Researcher: What is the target, and where does the binder sit?

Modeller: It is a DUF3822 domain-containing protein from Hymenobacteraceae. The site spans several helices and strands, mixing hydrophobic and charged side chains. All structures and binding effects here are computed, not measured.

Researcher: The target sequence is MNTSVPAFKQTQRVLDDAFDPSTSASAHLYISFGAHRIRLGVLDAERNKFVALEDYEAEMPSTVENAIATLQEMSSSNPLLQERKWEQVRVGIKNQQFTLIPETLFDLNAREEYLKLNAVLEPEQEVVEHHEHPRLELVNVFTIPAALQYWLDNQFLDTPVEFVHQTSALMEGFLHMAERSTRPQLYVYVDKNYVTLVVLQGLKLEFCNSFFFASSEDFIYYVLFVLQEKKMNPDQDQVTVWGELMLDSELSEVLRTYIRNVHFGKKLSGVGFSYRFDALFNHRNFDLYSLHFCD

The starting design, an 80-residue minibinder with two helices, is MSEEFFKEFRKLLDKEIEEAQKLAKKIEKRKKKKSDDDDDDDDVEEDFDKARDVLINFFVGIYSYRALQRFFRLLRRRRR

What happens when binder Glu28 goes to Arg and Phe58 to Tyr?

Modeller: That mutant is expected to be a weaker binder than the start, which stays the reference, the best design so far. Glu28 only grazes target Leu105, whereas Phe58, in the second helix, rests on target Leu100, Leu138 and Leu205. A hydroxyl may be unwelcome among those leucines, but the mutant has no reliable pose and either edit could be responsible.

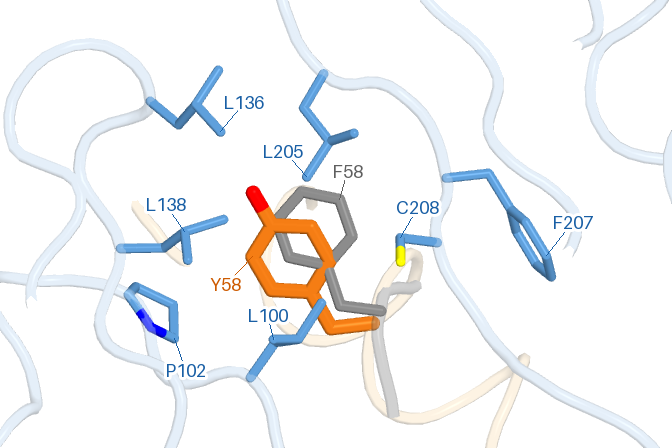
Phe58 to Tyr near Leu100, Leu138 and Leu205, with the old side chain gray, the new one orange and target residues blue. In every panel, a dashed line is a polar contact in that particular model; some don't hold up in repeat predictions, and the text doesn't count them.

Researcher: What about Ala20 to Gly with Tyr63 to His?

Modeller: The pair is predicted to destabilize the complex and is dropped. Ala20 brushes target Leu117, and Tyr63 has no stable partner. Glycine could loosen the first helix, but with no dependable pose the cause stays open.

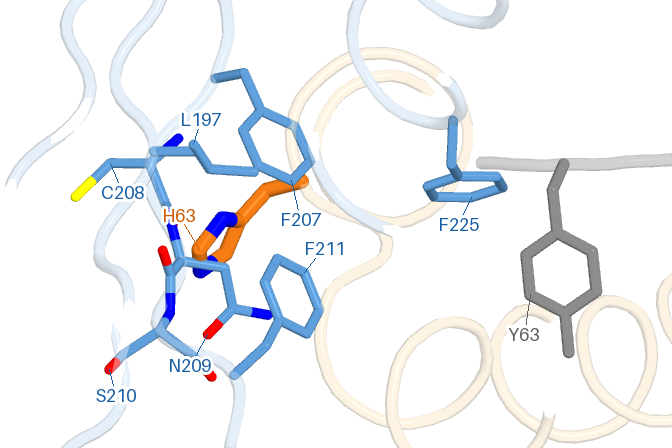
Tyr63 to His, laid onto the reference pose near target Phe207, Asn209 and Phe211.

Researcher: And Arg79 to Lys, at the end of the second helix?

Modeller: Predicted binding is about unchanged, so the reference stands. Both side chains are positive, and neither steadily reaches the target. Elsewhere, binder Leu55 loses contact with target Tyr114, at no evident cost.

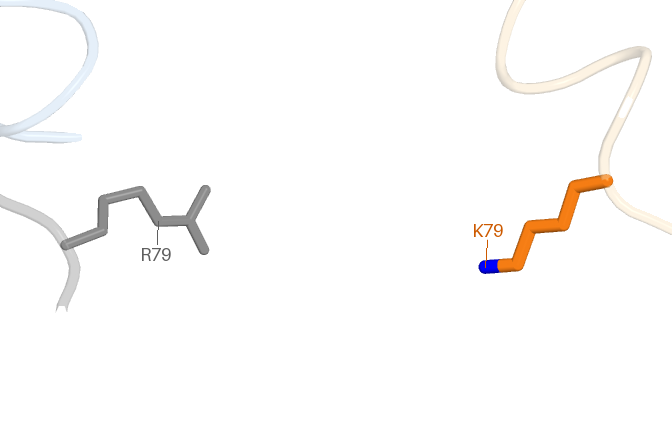
Arg79 to Lys, with no target residue close enough to draw.

Researcher: How does Leu55 to Phe fare?

Modeller: It is predicted to stabilize the complex and becomes the reference. From the second helix, leucine lies against target Pro102, Leu105 and Tyr114. Phenylalanine keeps Pro102 and Tyr114 and trades Leu105 for Leu117. The broader ring probably fills this hydrophobic patch better, even though binder Arg30 loses its salt bridge to target Asp107 and binder Phe59 leaves target Thr99.

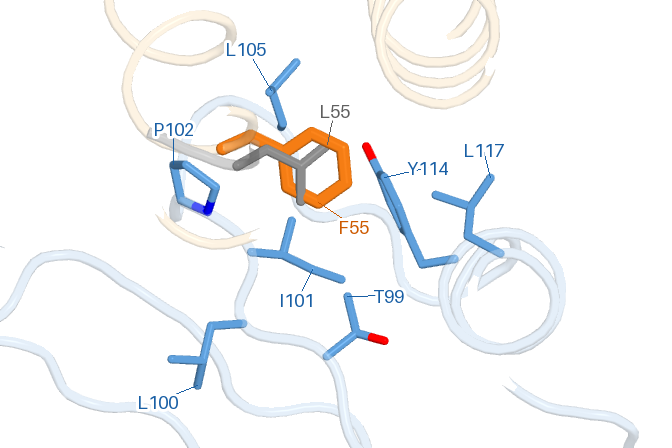
Leu55 to Phe among target Pro102, Leu105, Tyr114 and Leu117.

Researcher: What of Asp47 to Glu together with Leu75 to Phe?

Modeller: This mutant is expected to be a stronger binder, and both edits carry forward. Either acid at 47 barely reaches target Thr104. Leu75 has no steady contact, and Phe75 merely skims target Glu217. Binder Phe55 picks up target Ile101, but the edited residues' own contacts explain little.

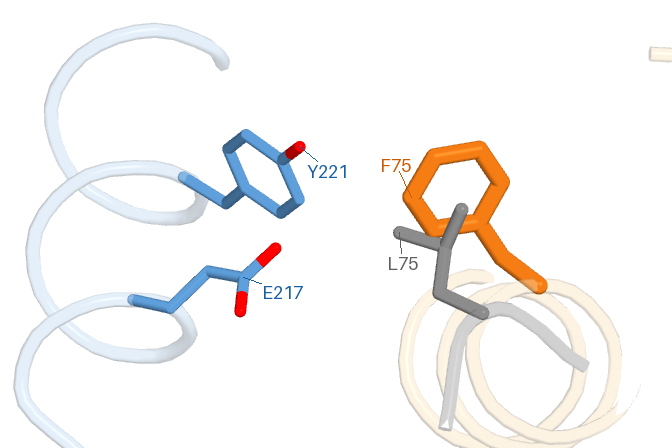
Leu75 to Phe beside target Glu217 and Tyr221.

Researcher: What does Leu68 to Gln do?

Modeller: It leaves the predicted stability about the same and is not kept. Leucine, in the second helix, sits against target Tyr222 and Phe225. Glutamine instead lies on target Phe212 and hydrogen-bonds to its backbone, while binder Phe72 gains target Asp218. The new contacts may offset the lost hydrophobic packing.

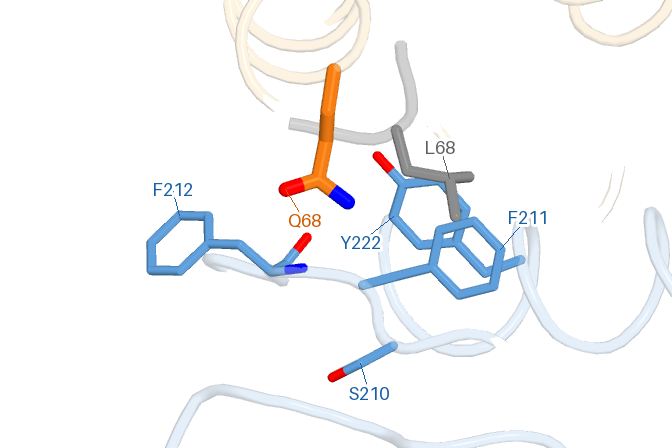
Leu68 to Gln near target Phe212 and Tyr222, with the old binder laid onto the new pose.

Researcher: And Glu19 to Tyr, in the first helix?

Modeller: A weaker binder is expected, so Glu19 stays. Both side chains just graze target Leu117, so the ring finds little to cover. Binder Phe72 and Arg76 actually gain contacts with target Glu217, which leaves the decline unexplained.

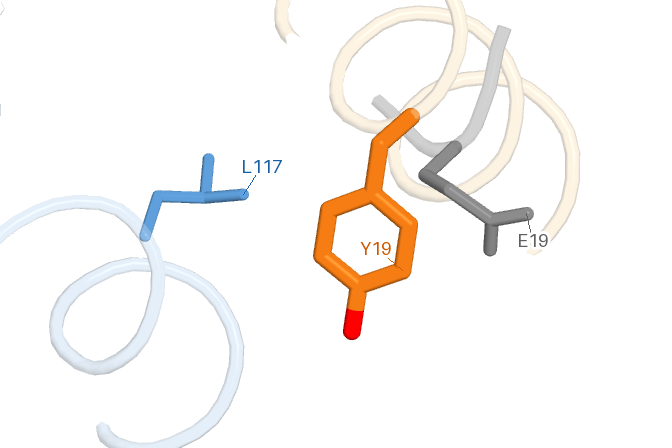
Glu19 to Tyr beside target Leu117.

Researcher: Suppose Met1 goes to Phe and Phe48 to Tyr?

Modeller: Together they are predicted to stabilize the complex, giving a new reference. Met1, at the binder's tip, has no settled contact, but Phe1 lies against Tyr221 and Leu224 on a target helix. Either ring at 48 covers target Thr104 and Leu105. Binder Ile62 also gains target Leu100, while Phe58 loses target Phe207. The new hydrophobic contact at the tip is a plausible cause, though this pair cannot prove it.

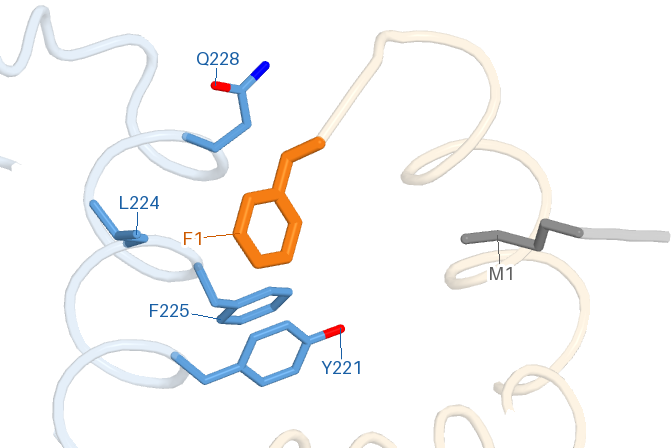
Met1 to Phe near target Tyr221, Leu224 and Phe225, with the old binder laid onto the new pose.

Researcher: What if Gly61 to Ile accompanies Leu68 to Gln?

Modeller: The mutant is expected to be a weaker binder and is set aside. Gly61, in the second helix, makes a backbone hydrogen bond to Asn209 on a target strand. Ile61 loses it, and neighbouring Ile62 loses both its own bond to Asn209 and its contact with target Leu100. Gln68 swaps packing on target Tyr222 and Phe225 for a hydrogen bond to Tyr222. Since Gln68 alone is neutral on an earlier reference, suspicion falls on the isoleucine.

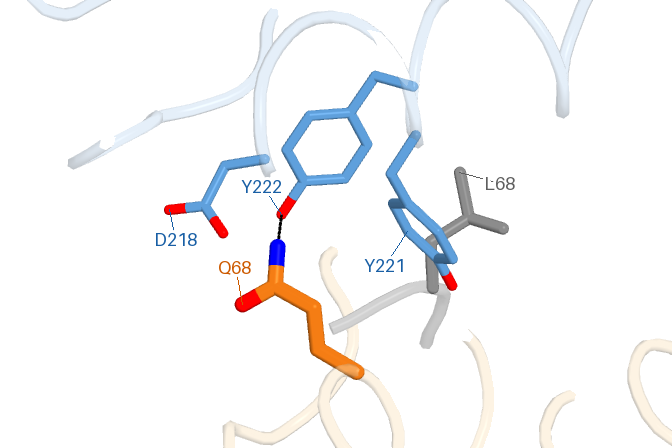
Leu68 to Gln near target Asp218, Tyr221 and Tyr222, with the old binder laid onto the new pose.

Researcher: How about Ile27 to Phe with Phe58 to Glu?

Modeller: These edits are predicted to destabilize the complex greatly, and neither is kept. Ile27, in the first helix, nestles against target Ala110 and Tyr114, where a ring might not fit. Glutamate at 58 would bring a charge to target Leu100, Leu138 and Leu205, where shedding water is costly. Both explanations are inferences, as no trustworthy pose emerges.

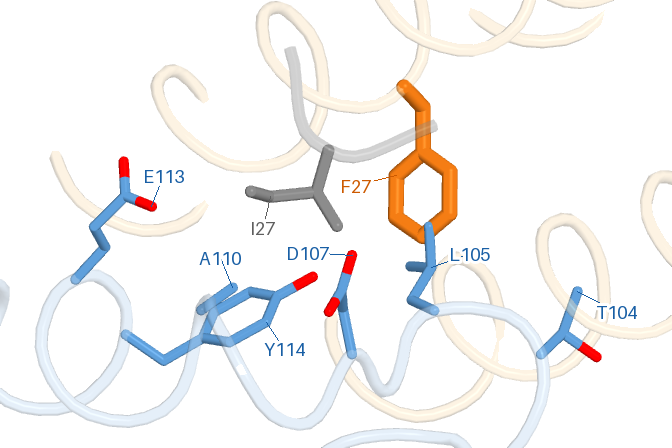
Ile27 to Phe, laid onto the reference pose near target Ala110, Glu113 and Tyr114.

Researcher: And Phe1 to Val alone?

Modeller: Valine is expected to make a weaker binder, so Phe1 remains. Where the ring covers target Tyr221 and Leu224, valine hardly reaches Tyr221, and binder Ile62 also loses target Phe98. With methionine finding no steady hold either, this spot seems to favor a broad ring over hydrophobicity alone.

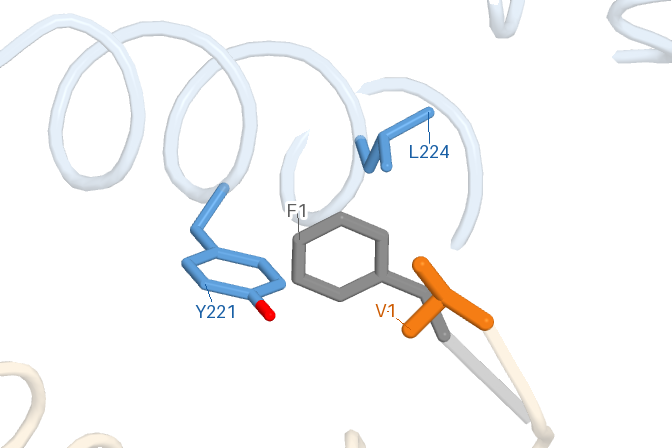
Phe1 to Val near target Tyr221 and Leu224, with the old binder laid onto the new pose.

Researcher: What comes of Phe6 to Trp with Phe58 to Leu?

Modeller: The prediction is a stronger binder, and it becomes the reference. Trp6, in the first helix, meets the same target residues as phenylalanine, Phe225, Gln228 and Glu229, perhaps covering them more fully. Leu58 keeps target Leu138 and Leu205 but gives up Leu100 and Glu206. The credit cannot be divided, but position 58 evidently accepts a smaller side chain, here a nonpolar one.

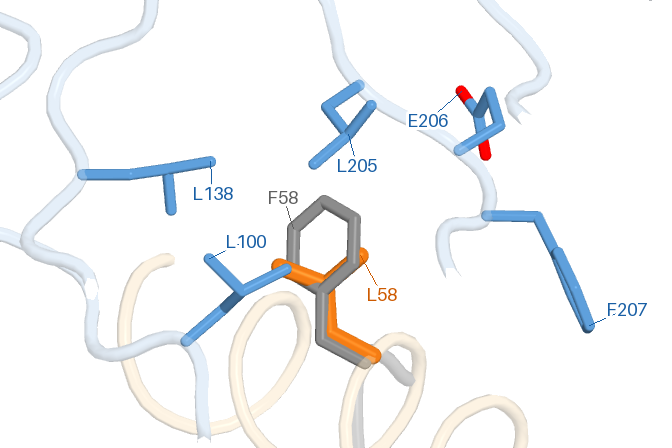
Phe58 to Leu among target Leu100, Leu138, Leu205 and Glu206.

Researcher: What about Gly61 to Ile with Ser64 to Asn?

Modeller: A far weaker binder is expected, and the reference holds. The binder shifts: Ile61 loses the bond to target Asn209 and only brushes target Leu117 and Asn118. Ser64 touches target Phe225, but Asn64 has no steady partner. Binder Phe1 and Phe5 also come off Phe225. New contacts with target Phe207 and a salt bridge to target Glu229 apparently cannot compensate.

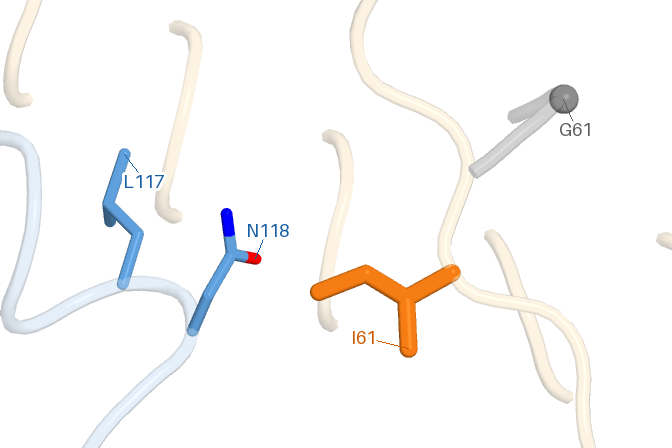
Gly61 to Ile near target Leu117 and Asn118, with the old binder laid onto the new pose.

Researcher: And Val54 to Tyr with Tyr63 to Leu?

Modeller: No real change in stability is predicted, so neither carries forward. Tyr54 keeps valine's contact with target Pro102, adds Leu138 and Lys204, and hydrogen-bonds to the backbone of Leu205. Leu63 nearly lets go of target Asn118, which Tyr63 lies against. Binder Ala51 loses target Pro102, and binder Asn57 its bond to target Glu206. Gains and losses may simply cancel.

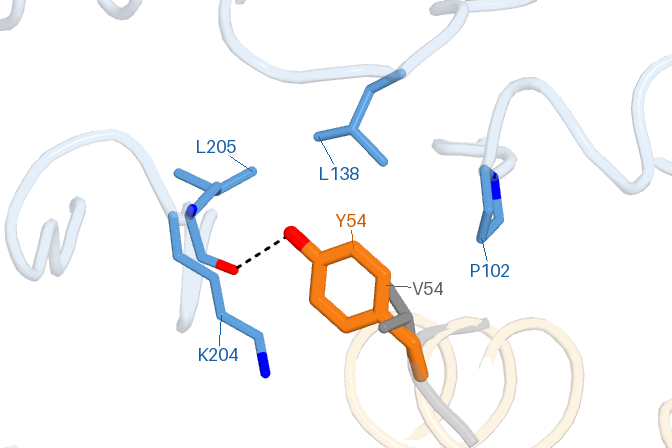
Val54 to Tyr near target Pro102, Leu138, Lys204 and Leu205.

Researcher: How does Ser64 to Arg do?

Modeller: It is predicted to destabilize the complex, so serine stays. Arginine retains target Phe225 and adds a salt bridge to Glu229, and other binder residues gain contacts too. These changes do not explain the result. Possibly the spot suits a small side chain, which would also fit the Asn64 mutant.

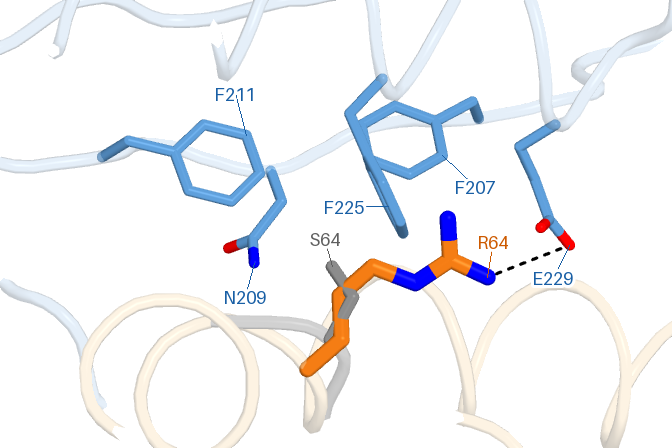
Ser64 to Arg near target Asn209, Phe225 and Glu229.

Researcher: And Gly61 to Ile with Phe71 to Leu?

Modeller: This pair is predicted to destabilize the complex severely and is dropped. Neither residue at 71 steadily touches the target. Ile61 keeps the bond to target Asn209 here and adds Phe207 and Cys208, but binder Phe1, Phe5 and Trp6 lose target Gln228, Phe225 and Glu229, respectively. Every Ile61 mutant fares worse, with or without that bond, suggesting that bulk here disturbs how the binder seats, though the edit never appears alone.

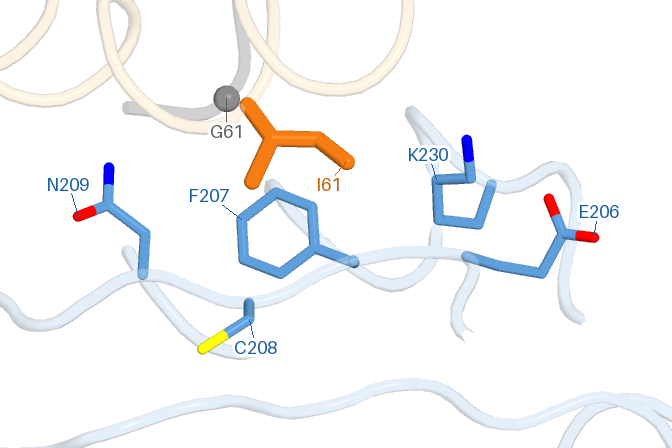
Gly61 to Ile near target Phe207, Cys208 and Asn209.

Researcher: Which design is best overall?

Modeller: The one carrying Met1 to Phe, Phe6 to Trp, Asp47 to Glu, Phe48 to Tyr, Leu55 to Phe, Phe58 to Leu and Leu75 to Phe. It is expected to be a far stronger binder than the start, with a confidently modelled interface. Its sequence is FSEEFWKEFRKLLDKEIEEAQKLAKKIEKRKKKKSDDDDDDDDVEEEYDKARDVFINLFVGIYSYRALQRFFRLFRRRRR

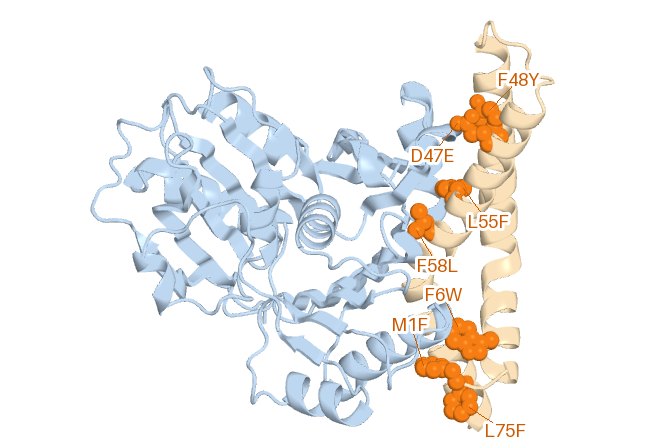
The final complex, with the target pale blue, the binder pale orange and side chains that differ from the start as orange spheres.

Researcher: So what does this target want from a binder?

Modeller: The predictions favor hydrophobic coverage of its helices and strands. The clearest preferences are phenylalanine at binder position 55, against target Pro102, Tyr114 and Leu117, and at position 1, against target Tyr221 and Leu224. Binder Phe5, Trp6 and Phe9 add rings around target Phe225. Position 58 appears to need a nonpolar side chain for target Leu138 and Leu205, while 68 tolerates glutamine.

The best model also places binder Leu23 and Ile27 on target Tyr114, and Tyr48 and Ala51 on target Leu105. Binder Lys26, Arg30 and Lys34 pair with target Glu113 and Asp107, and Lys31 bonds to the target backbone nearby. Binder Gly61 and Ile62 make backbone hydrogen bonds to target Asn209.

The predictions argue against bulk at 61 and 64, valine at 1, tyrosine at 19 and, less directly, polar groups at 58. They favor a well-seated binder over one that merely adds a salt bridge or hydrogen bond.